Binder mutations against a GatB/YqeY domain-containing protein

The target is a GatB/YqeY domain-containing protein.

Target sequence: MTLKEQINQDFKEAFKGKDENRVSVLRLFNSAIKNREVEKRTKLSKSETDLKKLESESQLTDEEVLAVLNTEIKRRKESAEQYQRGGRPELAAQEEAELKILSAYLPEQLGEEELRQIVVESIKESGAAGVPELGKVMKVLMPRVKGKADGGLVNKIVKEELGE

Starting minibinder sequence: SLAAIQFELVYNKFVQEGAKYRIRELSKKQFKEVVKKAIKEMRKVAKKNKKLKKELEEIIEKGSKVKDYGEAFNKILTAFDEIMLQ

A model of the two together, with the target as the first chain:
């Protein structure tokens, strides 16, 4: 079962169960997926005229769905931070509840210990000597941790390993 | 089908436009803006589909009879969800 199919099944179950928060979050997630599929179809239609092929090839893969998921998670993290800074912790808590629902669809995340090991290896490979060369490390590190770790945690661990 | 695709595009437009606002505190002006943009999308993607226009107008009309605009928005979304889940 594809990730998109699982999200659609979960939306249907949330709707039947009248779980308003899950319905609202999954509806938005489905809508974001569909927007990306429309964009993909538009690009494909410039060179493909077979309607069946357009429909099948415009469907998002699980990897593409995860990219949409990570975008939706990032937006809510930013909103929660803005609400906290604006003195609206009740709205920040609402955003964080939505994050929890979305984060359940992420693949298993790297633990801090695993991430630190990858960071140490990436520092060694990059040849970086300290924090001013953070960018060297990130160039090597990012392909290895993309989608598997929080960017803030990654940055924190890289700085810790490069200095102190 | 073509009609299902057109419906989904309008549904998705309505969802995305509503997401710009805090639904529990949706004003009359904000609600009308969301509906206006959804109707614009309908005209773009389904301008020759009278059946779809009628269905959308019925959904919006029924939802708009509710005095609370957040409730009206959610009622319209629930009607869309029911159709999408058939």
């Amino acid at each position: 079962m594809t990730l998109k199919e699982q999200i659609n099944q979960d939306f249907k179950e949330a709707f039947k169960g009248k779980d308003e928060n899950r319905v609202s979050v999954l509806r938005l997630f489905n809508s974001a997926i569909k927007n990306r599929e429309v964009e993909k179809r538009t690009k494909l239609s410039k060179s493909e005229t077979d309607l069946k092929k357009l429909e099948s090839e415009s469907q998002l893969t699980d990897e593409e769905v995860l990219a949409v998921l990570n975008t939706e998670i990032k937006r809510r993290k930013e909103s929660a931070e803005q609400y906290q800074r604006g003195g609206r912790p009740e709205l920040a808590a609402q955003e964080e509840a939505e994050l929890k629902i979305l984060s359940a669809y992420l693949p298993e995340q790297l633990g801090e210990e695993e991430l630190r090991q990858i960071v140490v290896e990436s520092i060694k490979e990059s040849g970086a000597a300290g924090v001013p060369e953070l960018g060297k490390v990130m160039k090597v590190l990012m392909p290895r941790v993309k989608g598997k770790a929080d960017g803030g945690l990654v940055n924190k661990i890289v700085k810790e390993e490069l200095g102190e | 089908s073509l009609a299902a695709i057109q419906f989904e595009l309008v549904y998705n437009k309505f969802v995305q436009e509503g997401a710009k606002y805090r639904i529990r505190e949706l004003s009359k002006k904000q609600f009308k803006e969301v509906v206006k943009k959804a109707i614009k999308e309908m005209r773009k993607v389904a301008k020759k589909n009278k059946k779809l226009k009628k269905e959308l107008e019925e959904i919006i009309e029924k939802g708009s009879k509710v005095k609370d605009y957040g409730e009206a928005f959610n009622k319209i979304l629930t009607a869309f969800d029911e159709i999408m889940l058939q």

All structures and binding outcomes here are computed predictions, with no laboratory measurement behind them.

1. What does p.Gln16Phe, in helix 1, do to the starting binder? Result: It is predicted to diminish binding, so the starting design remains the parent. Binder Gln16 hydrogen-bonds to target Ser31, which a phenyl ring cannot do. That loss may be the cause, though the candidate cannot be placed reliably on the target.

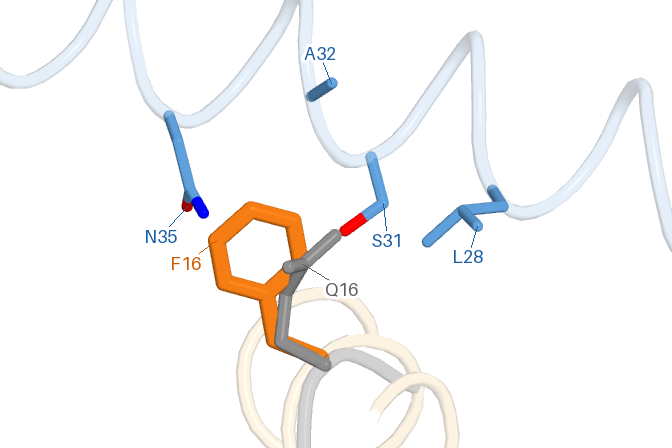
Binder p.Gln16Phe, with the old side chain in gray, the new one in orange and target Leu28, Ser31, Ala32 and Asn35 in blue. Each close-up shows one of several predicted models, with close polar atoms joined by dashes; the description keeps to bonds found in a majority of the models.

2. How does p.Ala19Ser/p.Leu85Ala fare? Result: The modelled interface deteriorates. In the parent, Ala19 on helix 1 touches target Leu28, and Leu85 on helix 4 rests against target Phe11, Lys12 and Phe15. Both mutations reduce nonpolar surface, a plausible cost, but their effects are inseparable and the new contacts uncertain.

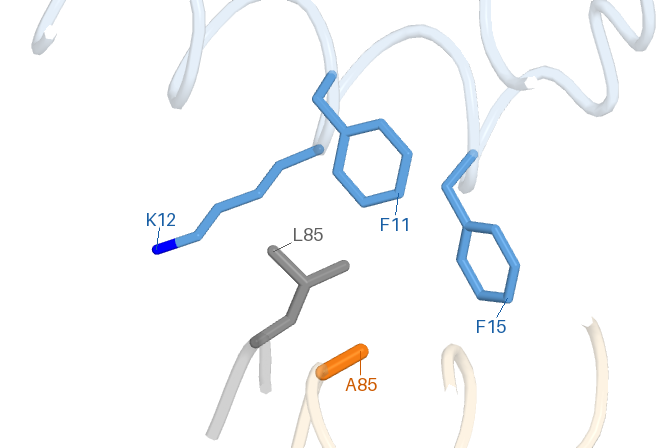
Binder p.Leu85Ala beside target Phe11, Lys12 and Phe15.

3. What follows from p.Asp81Arg in helix 4? Result: Predicted binding diminishes sharply. Binder Asp81 lies against target Phe11 and Phe15 and forms a salt bridge with target Arg27. No dependable arrangement emerges for the candidate, but replacing that attraction with like charges is a likely explanation.

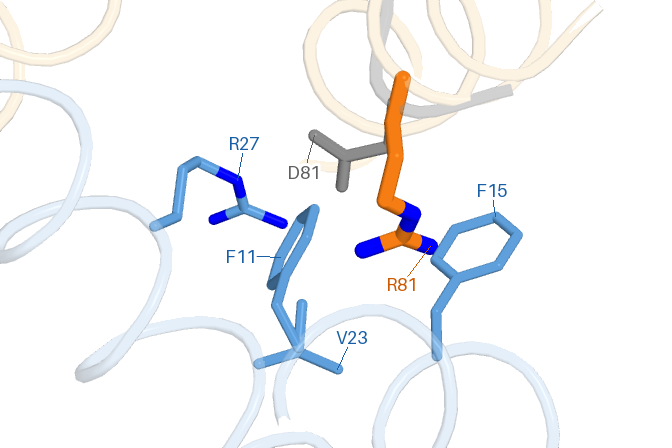
Binder p.Asp81Arg, overlaid on the parent's pose, with target Phe11, Phe15, Val23 and Arg27.

4. How does p.Asn12Asp/p.Leu85Phe compare with the parent? Result: The modelled interface deteriorates greatly. Binder Asn12, in helix 1, has a backbone hydrogen bond with target Ser31 and touches target Lys34, while binder Leu85 covers the target's Phe11 and Phe15. One site gains a charge and the other a ring, but without a trustworthy placement, contacts cannot show which matters.

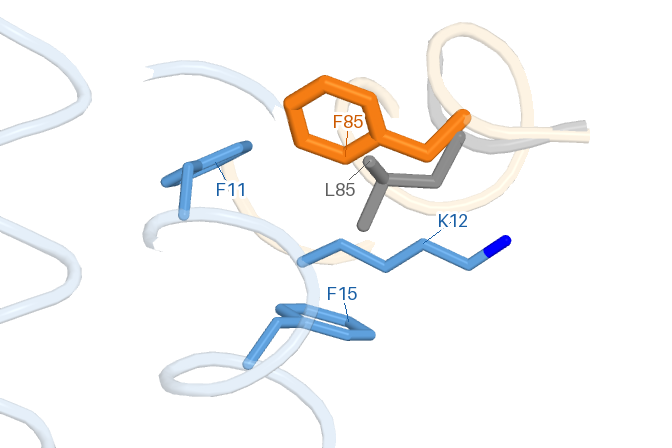
Binder p.Leu85Phe, overlaid on the parent's pose, with target Phe11, Lys12 and Phe15.

5. What happens with p.Tyr11His/p.Val15Leu, both in helix 1? Result: The pair is predicted to diminish binding. Binder Tyr11 leans on target Arg27, whereas the smaller histidine finds no lasting partner. Binder Leu15 keeps valine's contacts with target Arg27, Leu28 and Ser31. Elsewhere, binder Asn12 and Gln16 gain hydrogen bonds to target Asn35, but packing against target Lys34 and Leu28 is lost at binder positions 12 and 19. The lost packing may outweigh the new bonds.

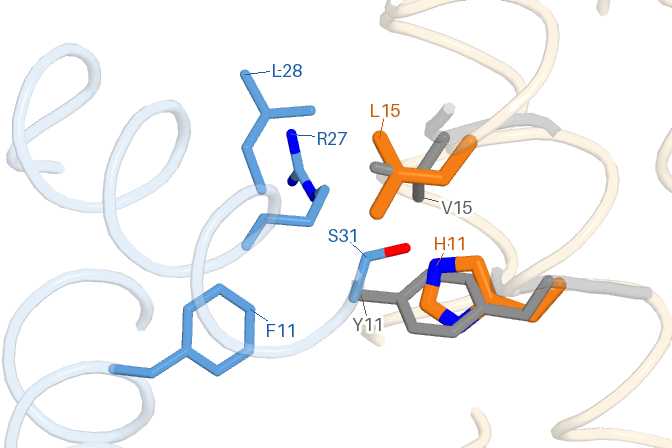
Binder p.Tyr11His/p.Val15Leu with target Phe11, Arg27, Leu28 and Ser31.

6. What is the effect of p.Leu77Phe/p.Asp81Ser in helix 4? Result: Binding is predicted to diminish steeply. Both parent residues engage target Arg27, Leu77 by packing and Asp81 by charge. Serine cannot keep the salt bridge, and phenylalanine might crowd the site, although the candidate's geometry is too uncertain to confirm either cause.

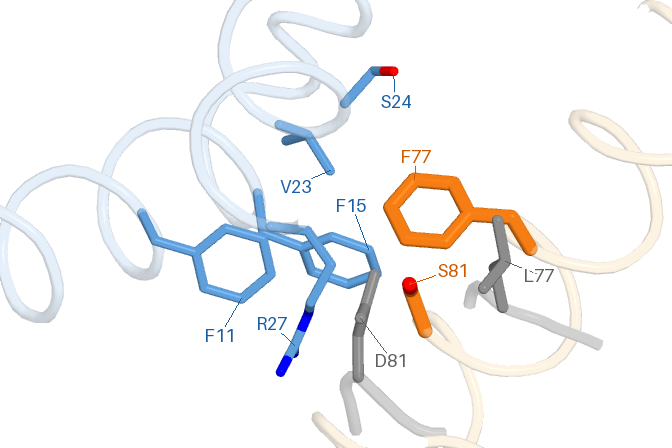
Binder p.Leu77Phe/p.Asp81Ser with target Phe11, Phe15, Val23, Ser24 and Arg27.

7. Where does p.Val15Tyr/p.Thr78Gly lead? Result: The modelled interface deteriorates. Binder Val15 sits among target Arg27, Leu28 and Ser31, and binder Thr78 meets target Phe15. Tyrosine may be too bulky, or glycine may loosen helix 4. The model settles on no convincing arrangement, leaving both possibilities open.

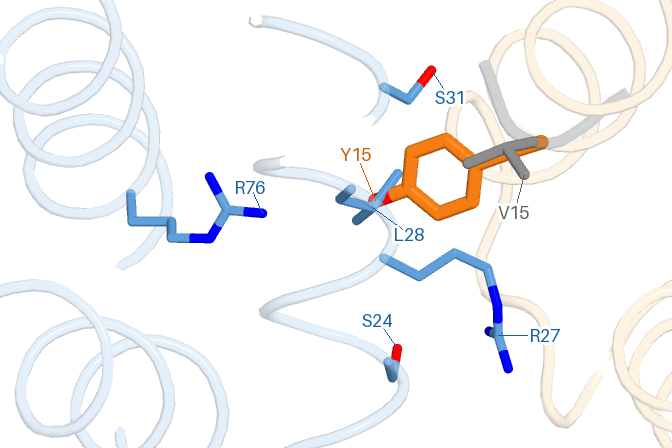
Binder p.Val15Tyr, overlaid on the parent's pose, near target Ser24, Arg27, Leu28 and Ser31.

8. What does p.Ala79Gly/p.Leu85Phe do in helix 4? Result: It is predicted to boost binding, and this candidate becomes the parent. Binder position 79 has no sustained target contact before or after. Binder Phe85 meets target Phe11, Lys12 and Phe15 as leucine does, and its ring may suit this aromatic patch. Farther away, binder Arg22 gains a hydrogen bond to target Gln82, and binder Arg24 gains contact with target Gln94 and a salt bridge to target Glu95. Binder Asn12 and Ala19 lose packing against target Ser31 and Leu28, respectively. Neither mutation earns sole credit, but Phe85 is tolerated here, which casts suspicion on binder Asp12 in candidate 4.

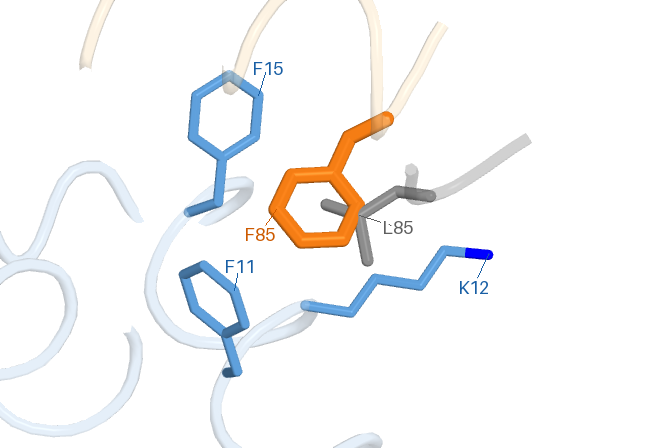
Binder p.Leu85Phe beside target Phe11, Lys12 and Phe15.

9. How does p.Glu25Asp/p.Thr78Gln perform? Result: Predicted binding diminishes. Glu25, in a binder loop, forms a salt bridge with target Arg88; the shorter aspartate instead touches and hydrogen-bonds to target Tyr83. Binder position 78 loses its glancing contact with target Arg27, and binder Glu82 leaves target Phe15. Insufficient reach at position 25 may contribute.

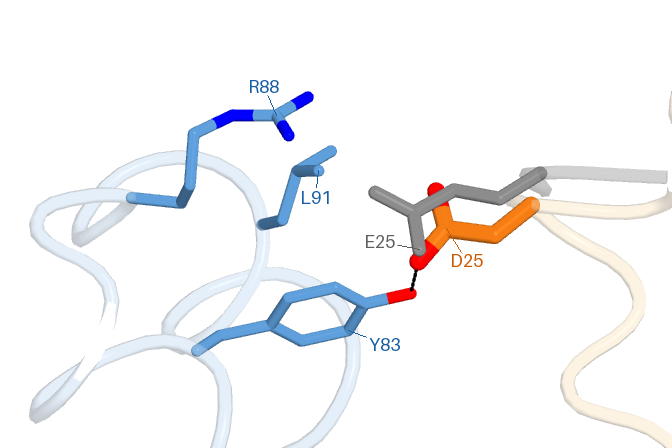
Binder p.Glu25Asp with target Tyr83, Arg88 and Leu91.

10. What comes of p.Arg24Leu/p.Asn74Tyr? Result: The modelled interface deteriorates severely. In the binder loop, Arg24 hydrogen-bonds to target Gln94 and pairs with target Glu95 and Glu98, whereas binder Asn74, in helix 4, only grazes target Arg27. Losing the positive charge beside that acidic patch seems the likelier cause, but tyrosine's share and the new contacts are unresolved.

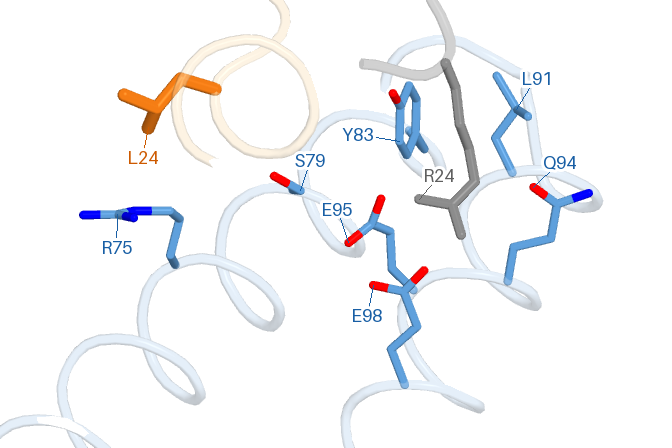
Binder p.Arg24Leu, overlaid on the parent's pose, with target residues including Gln94, Glu95 and Glu98.

11. How does the parent respond to p.Val15Leu/p.Asp81Leu? Result: Binding is predicted to diminish greatly, with no reliable placement for the candidate. Binder Val15 contacts target Arg27, Leu28 and Ser31, and leucine adds bulk there. At binder position 81, leucine could suit target Phe15 but cannot pair with target Arg27. As in candidates 3 and 6, the missing negative charge probably matters.

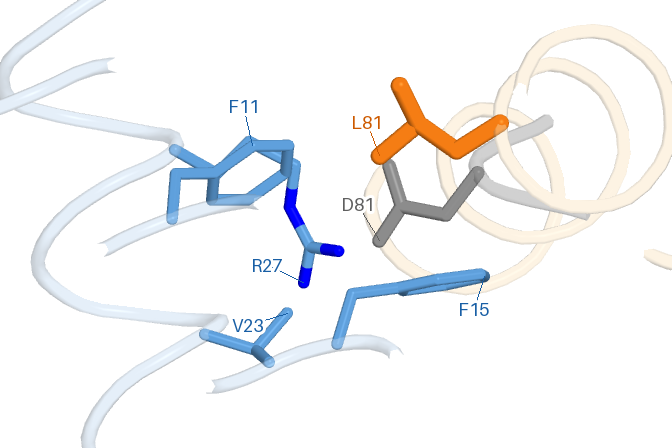
Binder p.Asp81Leu with target Phe11, Phe15, Val23 and Arg27.

12. What changes with p.Glu25Leu/p.Phe85Leu? Result: The modelled interface deteriorates. Binder Leu25 forfeits the salt bridge to target Arg88, and neighbouring Arg22 and Arg24 lose their hydrogen bonds to target Gln82 and Gln94. Binder Leu85 still meets target Phe11, Lys12 and Phe15, while binder Asn12 and Ala19 regain packing against target Ser31 and Leu28. This suggests a looser loop, though removing the ring may also count.

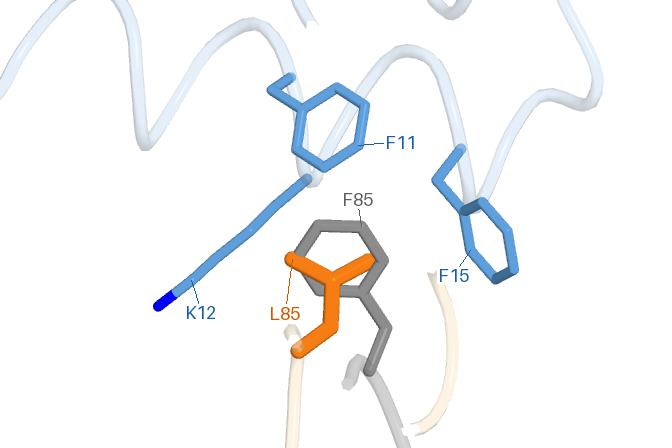
Binder p.Phe85Leu beside target Phe11, Lys12 and Phe15.

13. How does p.Asn12Gln/p.Asn74Glu fare? Result: The modelled interface improves, and both mutations pass into the parent. Binder Gln12 keeps asparagine's hydrogen bond to target Ser31, adding packing and a bond to that residue's backbone. Where binder Asn74 merely brushes target Arg27, Glu74 forms a salt bridge with it and hydrogen-bonds to target Ser24. Binder Met84 gains contact with target Phe11, binder Gln16 switches its hydrogen bond from target Ser31 to Asn35, and binder Val15 leaves target Leu28. Longer reach and complementary charge may both help.

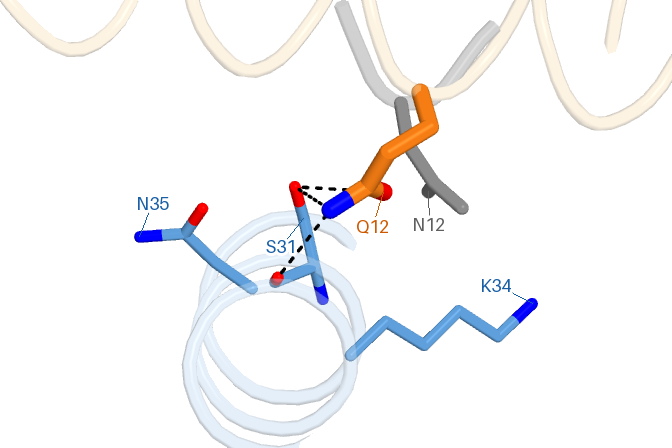
Binder p.Asn12Gln with target Ser31, Lys34 and Asn35.

14. What is the effect of p.Gln16His? Result: It is predicted to diminish binding. Both glutamine and histidine touch and hydrogen-bond to target Asn35, so the contacts do not explain the difference. The flexible amide may simply fit more easily than a ring.

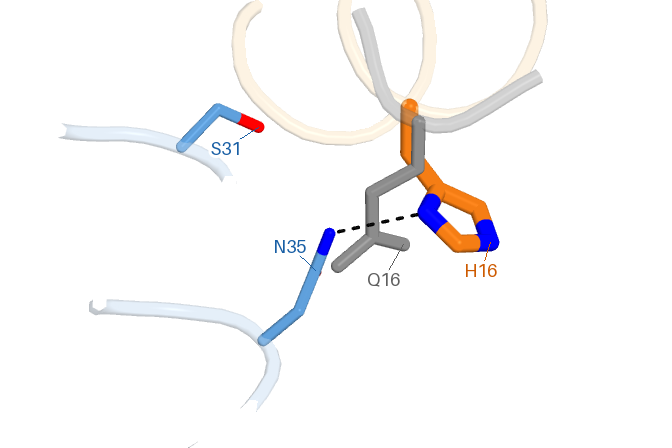
Binder p.Gln16His beside target Ser31 and Asn35.

15. What follows from p.Leu77Ala in helix 4? Result: This mutation is predicted to boost binding and is carried forward. Binder Ala77 retains leucine's contact with target Arg27. On helix 1, binder Gln12 gains contact with target Lys34, and binder Gln16 trades its hydrogen bond to target Asn35 for bonds to the side chain and backbone of target Ser31. The smaller residue may let the helices settle more comfortably against the target.

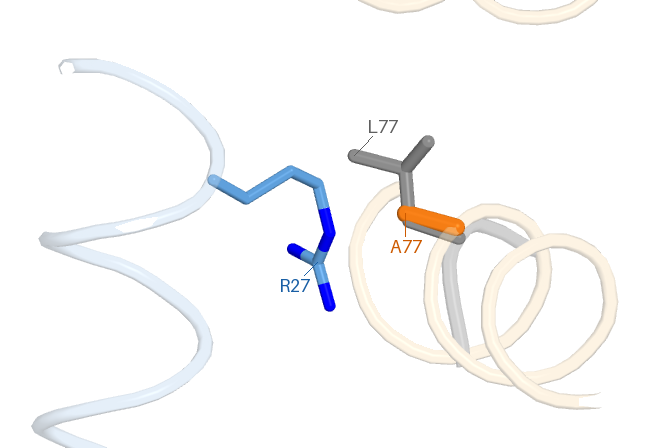
Binder p.Leu77Ala beside target Arg27.

16. What does the loop mutation p.Arg22Asn do? Result: Predicted binding is essentially unchanged, and the parent stays. Binder Arg22 hydrogen-bonds to target Gln82, whereas asparagine bonds to target Tyr83. Binder Gln16 loses its bonds to target Ser31, and binder Glu25 its packing against target Tyr83. Why these losses cost so little is unclear.

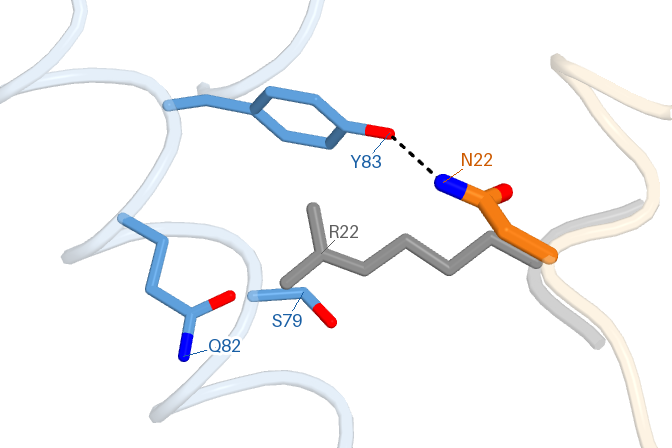
Binder p.Arg22Asn with target Ser79, Gln82 and Tyr83.

17. How does p.Glu74Asp/p.Phe85Leu compare with the parent? Result: The modelled interface deteriorates. Binder Asp74 keeps the salt bridge to target Arg27 but lacks glutamate's hydrogen bond to target Ser24. Binder Leu85, like phenylalanine, touches target Phe11, Lys12 and Phe15. Shorter reach, less aromatic surface or both could be responsible.

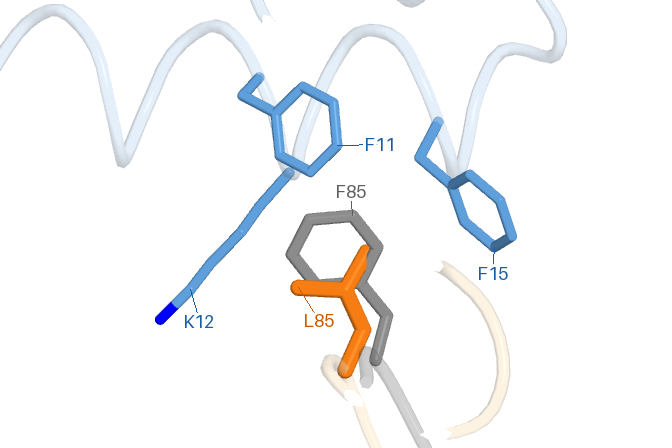
Binder p.Phe85Leu with target Phe11, Lys12 and Phe15.

The best design overall is candidate 15, carrying p.Asn12Gln/p.Asn74Glu/p.Leu77Ala/p.Ala79Gly/p.Leu85Phe. Its modelled interface is confidently placed and greatly improved over the start.

Final sequence: SLAAIQFELVYQKFVQEGAKYRIRELSKKQFKEVVKKAIKEMRKVAKKNKKLKKELEEIIEKGSKVKDYGEAFEKIATGFDEIMFQ

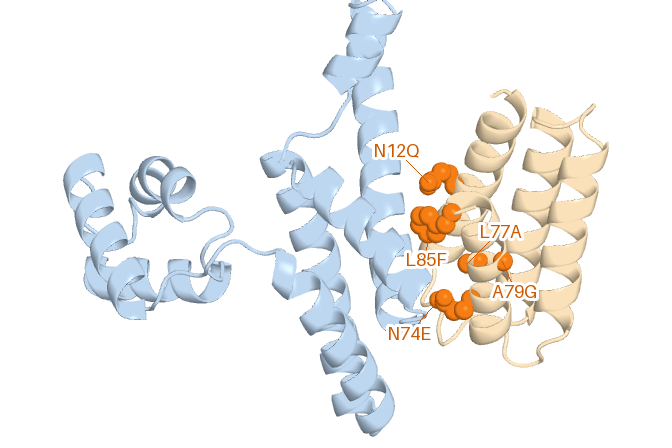
The final complex, with the target pale blue, the binder pale orange and side chains that differ from the start as orange spheres.

Against this target, the predictions favor acidic side chains on binder helix 4 around target Arg27: Asp81, whose replacement always accompanies a large decline, and Glu74, which also reaches target Ser24. Between them, alanine is preferred to leucine at 77. Binder Phe85, supported by Glu82 and Met84, covers the patch formed by target Phe11 and Phe15, although the ring's benefit is never isolated.

On binder helix 1, the favored combination is Tyr11 and a compact Val15 against target Arg27, with glutamines at 12 and 16 hydrogen-bonding to target Ser31. In the binder loop, Ile23 rests on target Leu28, positive Arg24 matches target Glu95 and Glu98, and a long acid at 25 reaches target Arg88. Position 22 accepts arginine or asparagine.

The predictions disfavor removing the binder's charge at 81 or placing a ring at 16. With less certainty, because the mutations come in pairs, they also disfavor leucine at 24 or 25, shortened acids at 25 or 74, aspartate at 12, added bulk at 15 and smaller side chains at 85.